# Stepwise replacements in a nanobody against a tryptophan-rich protein

The target is the tryptophan-rich protein from Mastigocoleus.

Target sequence: MPKKQKYPHLLNSKWTSQKKIDGWRHFRVINRKNQSKWVYAEMVAACDPEVRFWINAQLLKDRSQWEAGWLSLREMHGGD

Starting nanobody, numbered sequentially along the chain: EVQLVESGGGLVQAGGSLRLSCVASGIIKRTRAMAWYRQPPGNERDWVATILFGIAYYADSVKGRFTVSRDNAKNTLYLQMNSLEPEDTATYYCWDINNDIWGQGTLVTVSS

This is the structural model for those sequences.
Amino acid sequence: MPKKQKYPHLLNSKWTSQKKIDGWRHFRVINRKNQSKWVYAEMVAACDPEVRFWINAQLLKDRSQWEAGWLSLREMHGGD
Amino acid sequence: EVQLVESGGGLVQAGGSLRLSCVASGIIKRTRAMAWYRQPPGNERDWVATILFGIAYYADSVKGRFTVSRDNAKNTLYLQMNSLEPEDTATYYCWDINNDIWGQGTLVTVSS
């Protein structure tokens, strides 16, 4: 079977970082690019368009550091 | 013009340690994220570590053995490599992800 695109729902996805990144926790993916076998996502803070950076999309799978959606601190740390 | 220069590679015995440096030869004004990659002989380039505003991320194969850090005053990115294994043999590259700038690479050879 032909290889399908890794991370098919990456663009426009929403993420919450476990640690503040330049003062923010909520991010949206606004771009993607491939480098070799790796996929990179350009993240932008939900409320500050000047806070933006590229990361390896694999990092978003690390649930100790990223959660899907824009979550409150309680949702990030409560329950589990 | 900004360029990245890696250093600190060399030949080391398995179980040994090395510290790699990546020095910007100019002022990098948008250094929000930097990464280390490595290319083993005959293989494609693989991700090793990323540092983003002091938050470090690692590939599973190096977690607990490698530490990435950055000294912004010196425009220098470091990779401390401990408990080296022959499988860590590769040319190591630093990458300024936001500006899409790569260094020339530094060779690390780990003998058994």

All structures and outcomes here are computed predictions, and binding has not been measured.

## L52M + F53L

In the nanobody's CDR2, L52 rests against target I21 and F53, and the nanobody's own F53 against target I21 and D22. Replacing them with methionine and leucine gives a predicted loss. The variant has no reliable placement, so contacts cannot explain the result. The starting sequence remains the working design.

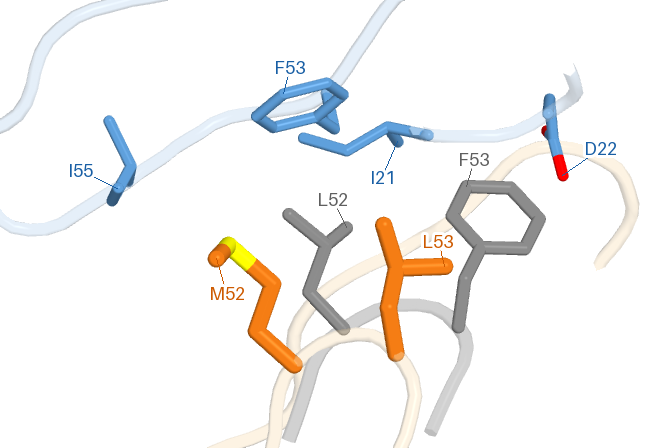
L52M + F53L beside target I21, D22, F53 and I55, with old side chains gray, new ones orange and target residues blue. Here and below, any dashes link polar atoms that lie close in one sampled model; the discussion ignores those that don't recur across predictions.

## D100E

D100, in CDR3, makes no consistent contact with the target. When it becomes glutamate, the modelled interface improves. E100 forms a salt bridge with target K33, probably because the extra methylene brings the charge within reach. Elsewhere, nanobody W47 gains contact with target Q58, while nanobody R32 loses its hydrogen bond to the target's E50 backbone. D100E enters the working design.

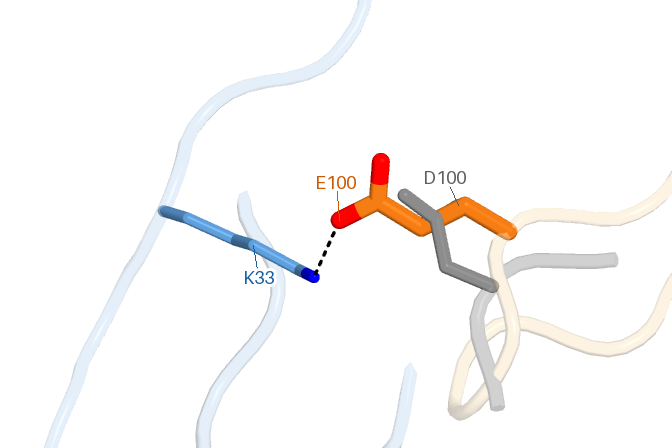
D100E and target K33.

## T50V + I97K

T50 in CDR2 touches target L59, while I97 in CDR3 lies against target K33, Y40 and W54. Valine and lysine at these positions bring a large predicted loss, with no dependable arrangement of the complex. A positive charge may fit poorly among aromatic rings and beside another lysine, although removing the hydroxyl at position 50 could also contribute. Neither replacement is kept.

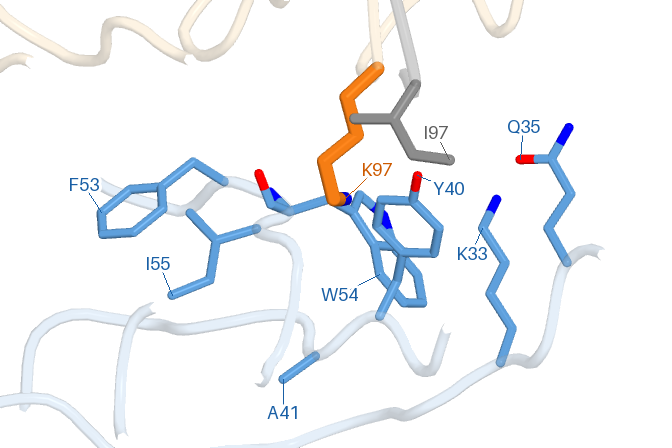
I97K laid onto the earlier pose, near target K33, Y40 and W54.

## L52T + E100D

Threonine replaces CDR2 L52, which contacts target I21 and F53, and aspartate replaces CDR3 E100, the partner of target K33. The modelled interface deteriorates sharply, and the nanobody's position becomes uncertain. Since E100D merely restores the starting residue, suspicion also falls on L52T: a short, polar side chain may cover this hydrophobic patch poorly. The working design stands.

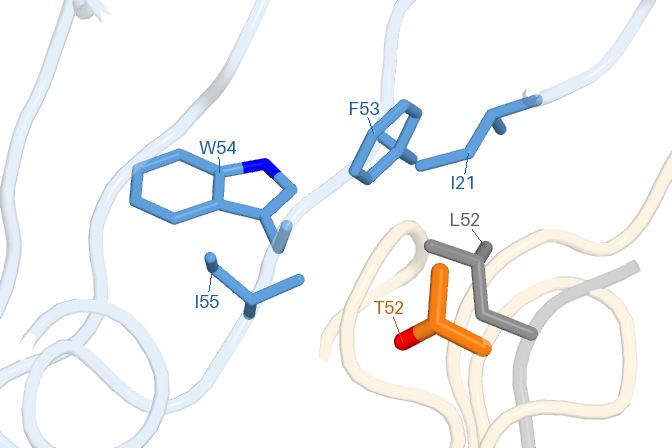
L52T with target I21, F53, W54 and I55.

## A56E + N98D

A56 in CDR2 only grazes target Q65, and N98 in CDR3 now only brushes target W54. Making both acidic yields a predicted gain, and the pair is carried forward.

E56 hydrogen-bonds to target Q65 through its own backbone, while D98 stays marginal. Nanobody R32 gains contact with target F53 and a hydrogen bond to the target's R52 backbone, and the backbone of framework R45 bonds to target K37. Neither new charge finds a salt bridge, so the benefit may come from a subtle reseating of the nanobody.

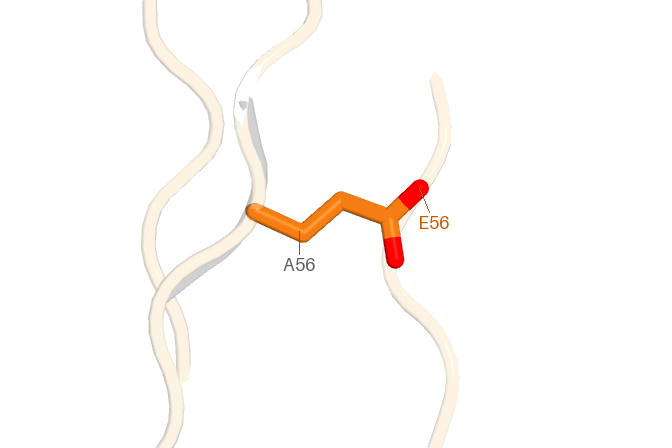
A56E, with no target residue close enough to draw.

## Y57W + E100L

Y57 in CDR2 sits against target L59, Q65 and W66, and E100 in CDR3 pairs with target K33. With tryptophan and leucine in their places, the predicted loss is large, and the variant is dropped.

W57 touches target L59, D62 and Q65. L100 still reaches target K33 but cannot complement its charge. The bond from nanobody E56 to target Q65 disappears, as does a salt bridge from framework K63 to target D62. Lost charge pairing and a bulkier ring are both plausible causes.

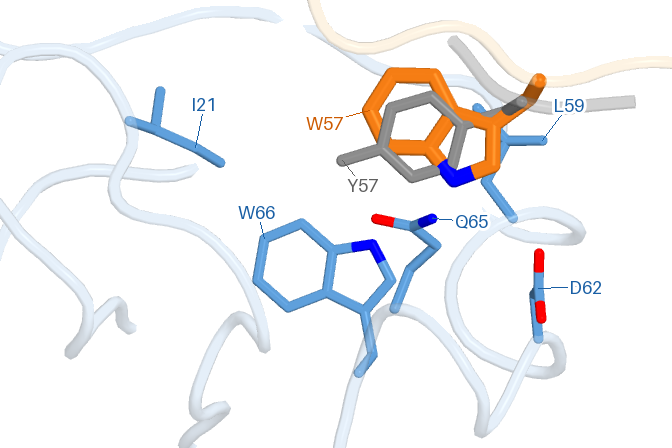
Y57W among target L59, D62, Q65 and W66.

## F53R + I55K

This variant puts positive charges in CDR2, where F53 contacts target I21 and D22, and I55 contacts target K19 and I21. The modelled interface deteriorates greatly. The nanobody adopts a different pose, in which R53 has no stable partner and K55 just skims target E50. The hydrophobic pair probably helps hold the loop over target I21, and it stays in the working design.

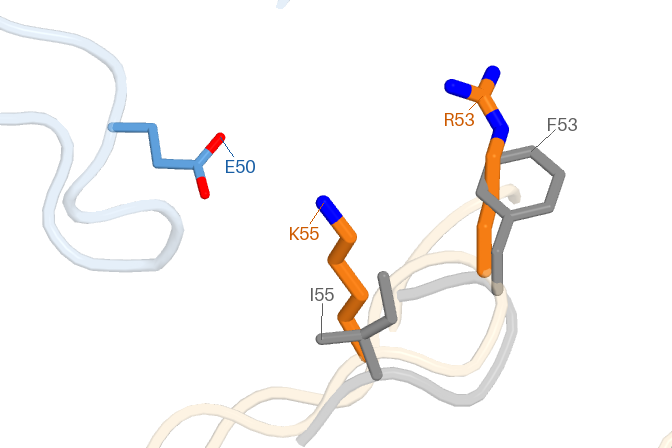
F53R + I55K near target E50, with the old binder laid onto the new pose.

## A33W + W95M

A33 in CDR1 scarcely reaches target W54, whereas W95 in CDR3 lies against target Q35 and Y40 and hydrogen-bonds to the latter. Tryptophan at 33 with methionine at 95 produces a large predicted loss.

W33 spreads over target W54, I55, N56 and L59, and M95 touches target Y40 without the hydrogen bond. Meanwhile, nanobody T50 and L52 lose target L59 and I21, respectively. The added ring may make its contacts at its neighbours' expense, though its effect is not isolated. Both replacements are discarded.

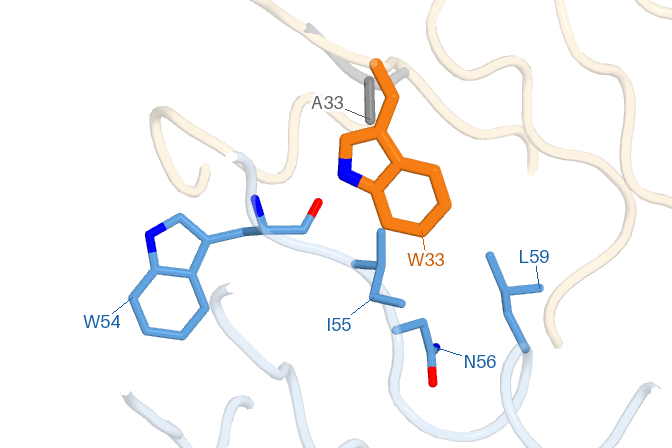
A33W beside target W54, I55, N56 and L59.

## I97L + D98G

Within CDR3, I97 contacts target K33, Y40 and W54, and D98 lightly touches target W54. On changing them to leucine and glycine, the modelled interface deteriorates markedly.

L97 trades target K33 for I55, and G98 has no lasting contact. Nanobody R32 lets go of target R52 and F53, and nanobody L52 of target I21. Different branching or a more flexible backbone could unsettle the loop. The working design is unchanged.

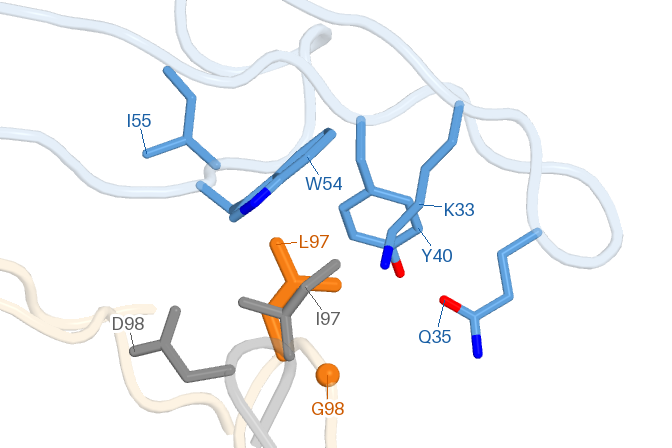
I97L + D98G with target K33, Y40, W54 and I55.

## W95Q + I97T

Smaller, polar residues replace CDR3 W95, which meets target Q35 and Y40, and I97, which meets target K33, Y40 and W54. The result is a predicted gain, and both join the working design.

Q95 preserves the hydrogen bond to target Y40, while T97, branched like isoleucine, fits against target Y40, W54 and I55. New hydrogen bonds link nanobody D98 to the target's W54 backbone and nanobody E100 to target Q35, although nanobody L52 loses target I21. Less bulk may let CDR3 settle closer to the target's strands.

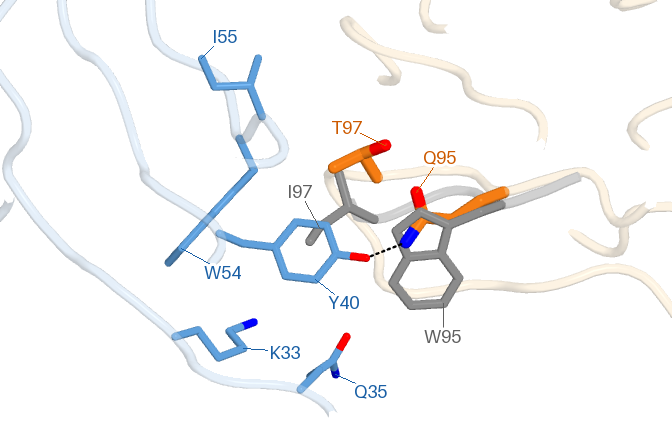
W95Q + I97T near target Q35, Y40, W54 and I55.

## I55Y + Y57F

In CDR2, I55 touches target K19 and I21, while Y57 touches target L59 and Q65 and now hydrogen-bonds to target W66. With tyrosine at 55 and phenylalanine at 57, the modelled interface deteriorates.

Y55 adds a hydrogen bond to the target's K20 backbone. F57 keeps its neighbours but lacks the hydroxyl that bonded to target W66. Nanobody E56 and E100 also lose their bonds to target Q65 and Q35. These losses seem to outweigh the added contacts, and the pair is set aside.

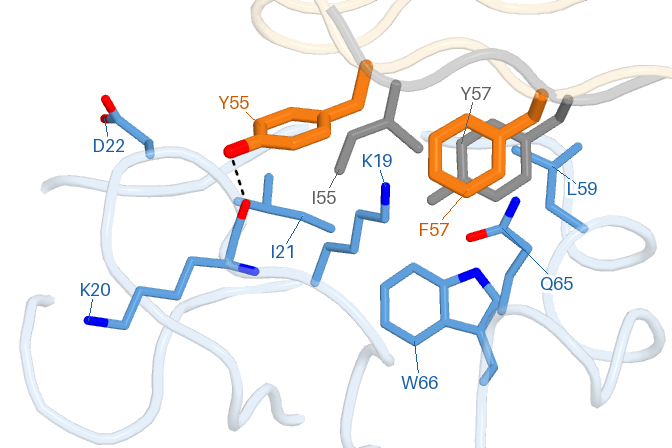
I55Y + Y57F with target K19, K20, I21, L59, Q65 and W66.

## F53R + Y57W

Arginine replaces CDR2 F53, which now lies against target I21, D22 and F53, and tryptophan replaces Y57, the neighbour of target L59, Q65 and W66. A large predicted loss follows, so neither is retained.

R53 forms a salt bridge with target D22 but gives up the hydrophobic contacts. W57 reaches target D62 yet makes no hydrogen bond to target W66, and nanobody R32, E56 and E100 lose hydrogen bonds too. The new charge pair apparently cannot compensate.

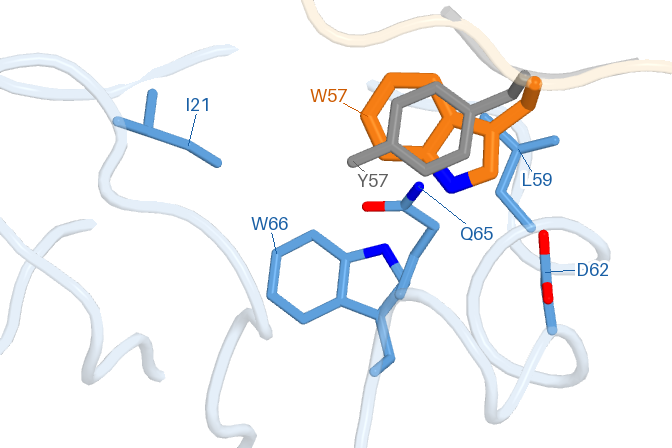
Y57W beside target L59, D62, Q65 and W66.

## A33P + Q95W

A33 in CDR1, at the fringe of target W54, becomes proline, and Q95 in CDR3, bonded to target Y40, reverts to tryptophan. The modelled interface deteriorates severely.

P33 touches target F53, and W95 contacts target Q35 while still bonding to target Y40. Nanobody R32, however, loses target F53 and the backbones of target E50 and R52, which suggests a disturbed CDR1. The variant is not adopted.

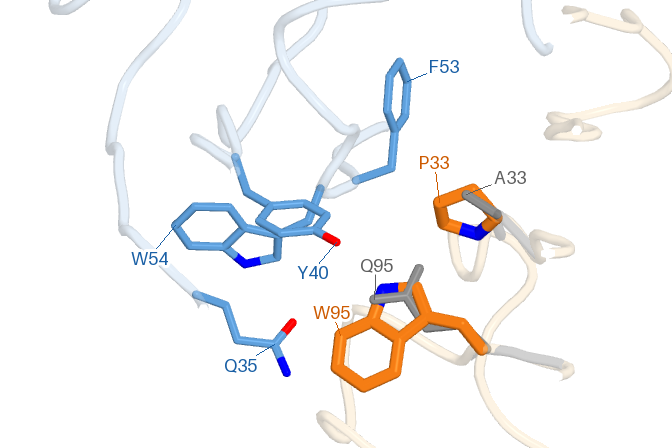
A33P + Q95W near target Q35, Y40, F53 and W54.

## A33P

Here proline alone replaces CDR1 A33, with its faint contact to target W54. This gives a predicted loss, and alanine stays.

P33 again meets target F53, while nanobody R32 and F53 both lose that ring and R32 loses its bond to target E50. Proline may distort the loop or displace its neighbours. The loss is milder than with Q95W included, implying that glutamine suits position 95 better than tryptophan in this setting.

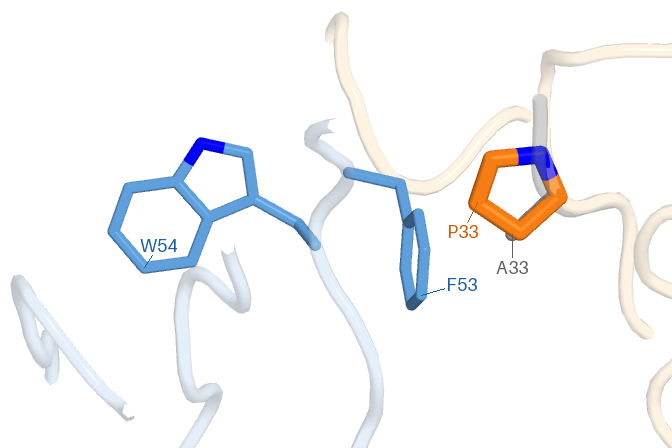
A33P with target F53 and W54.

## Q95D + D98T

In CDR3, Q95 hydrogen-bonds to target Y40, and D98 to the backbone of target W54. Substituting aspartate and threonine leads to a large predicted loss.

D95 hardly reaches target Y40, and T98 now bonds through its backbone to target K33. Nanobody R32 loses its hold on target E50, R52 and F53. Aspartate may be too short at 95, but either replacement could shift the loop. The working design keeps Q95 and D98.

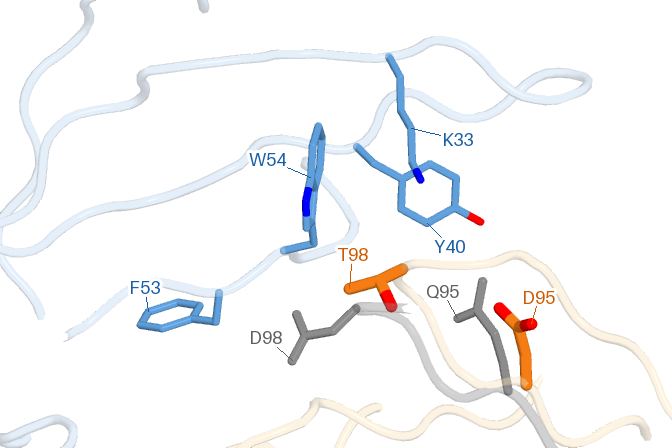
Q95D + D98T among target K33, Y40, F53 and W54.

## F53L + Y57D

Leucine and aspartate replace aromatic residues in CDR2: F53, against target I21, D22 and F53, and Y57, against target L59, Q65 and W66. The modelled interface deteriorates steeply.

L53 retains only target D22. D57 still touches target L59 but sits close to the negative charge of target D62. Repulsion and reduced hydrophobic cover probably outweigh a new salt bridge from nanobody R32 to target D22. Both rings stay in the working design.

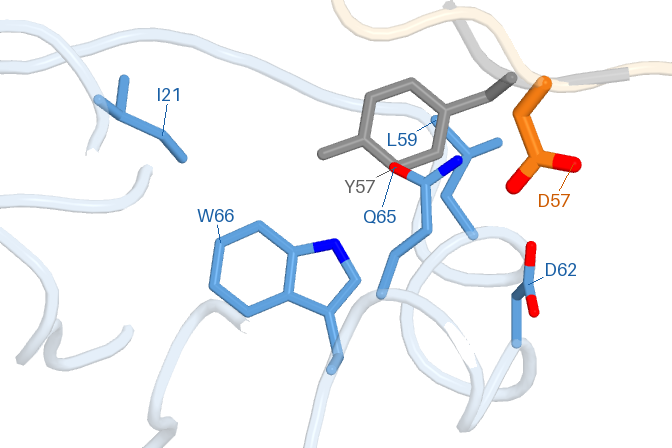
Y57D near target L59, D62, Q65 and W66.

## T97E + E100D

In CDR3, T97 rests on target Y40, W54 and I55, while E100 pairs with target K33 and hydrogen-bonds to target Q35. Glutamate at 97 with aspartate at 100 results in a predicted loss, and neither is kept.

E97 retains those neighbours and adds a bond to the target's N56 backbone. D100 holds target Q35 but misses the salt bridge, consistent with a need for glutamate's reach. A charge beside the aromatic rings may also carry a cost.

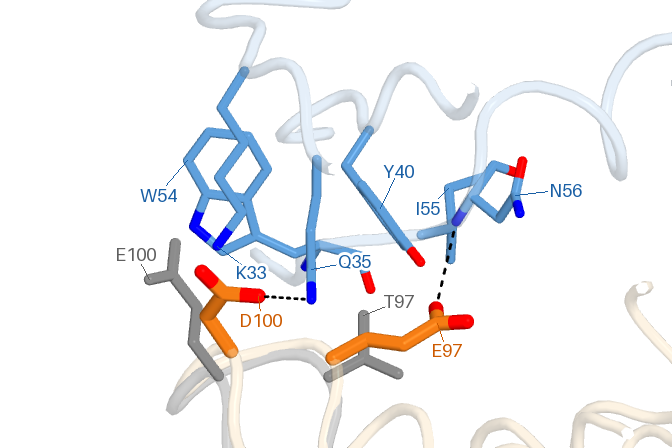
T97E + E100D with target K33, Q35, Y40, W54 and N56.

## A56E + W95Q + I97T + N98D + D100E

The best design overall combines these replacements. It shows a large predicted gain over the start, and its interface is modelled with confidence.

Final sequence: EVQLVESGGGLVQAGGSLRLSCVASGIIKRTRAMAWYRQPPGNERDWVATILFGIEYYADSVKGRFTVSRDNAKNTLYLQMNSLEPEDTATYYCQDTDNEIWGQGTLVTVSS

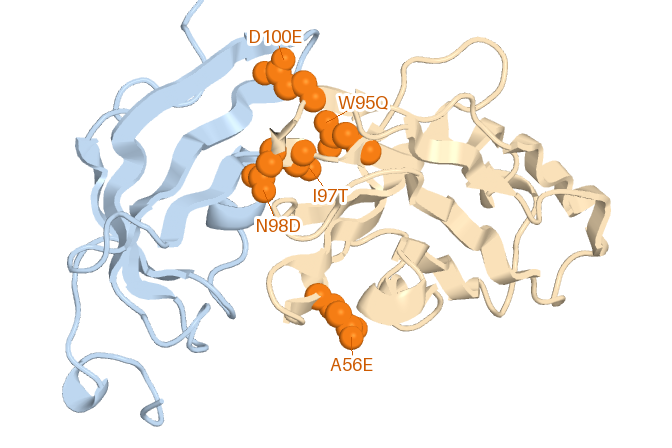
The final complex, with the target pale blue, the binder pale orange and side chains that differ from the start as orange spheres.

## What this target wants from a binder

The predictions favor a compact, polar CDR3: glutamine at 95 to bond with target Y40, threonine at 97 against target Y40 and W54, and glutamate at 100, long enough to reach target K33. Acidic residues at 56 and 98 are favored as a pair, though their separate roles are unresolved.

In CDR2, the models favor hydrophobic L52, F53 and I55 over the patch around target I21 and F53, and tyrosine at 57, offering a ring to target L59 and a hydroxyl to target W66. In CDR1, a small alanine at 33 appears to leave R32 free to engage the target's backbone. The framework contributes too, although these positions were never varied: Y37 bonds to target Y40, W47 covers target L59, and E44 and D46 pair with target K37.

The predictions disfavor proline at nanobody position 33. On the less direct evidence of paired replacements, they also argue against tryptophan at 33 or 57, positive charge at 53, 55 or 97, and an acid at 57, beside target D62. Added contacts are a poor bargain in these models when they cost the existing network of hydrogen bonds and salt bridges.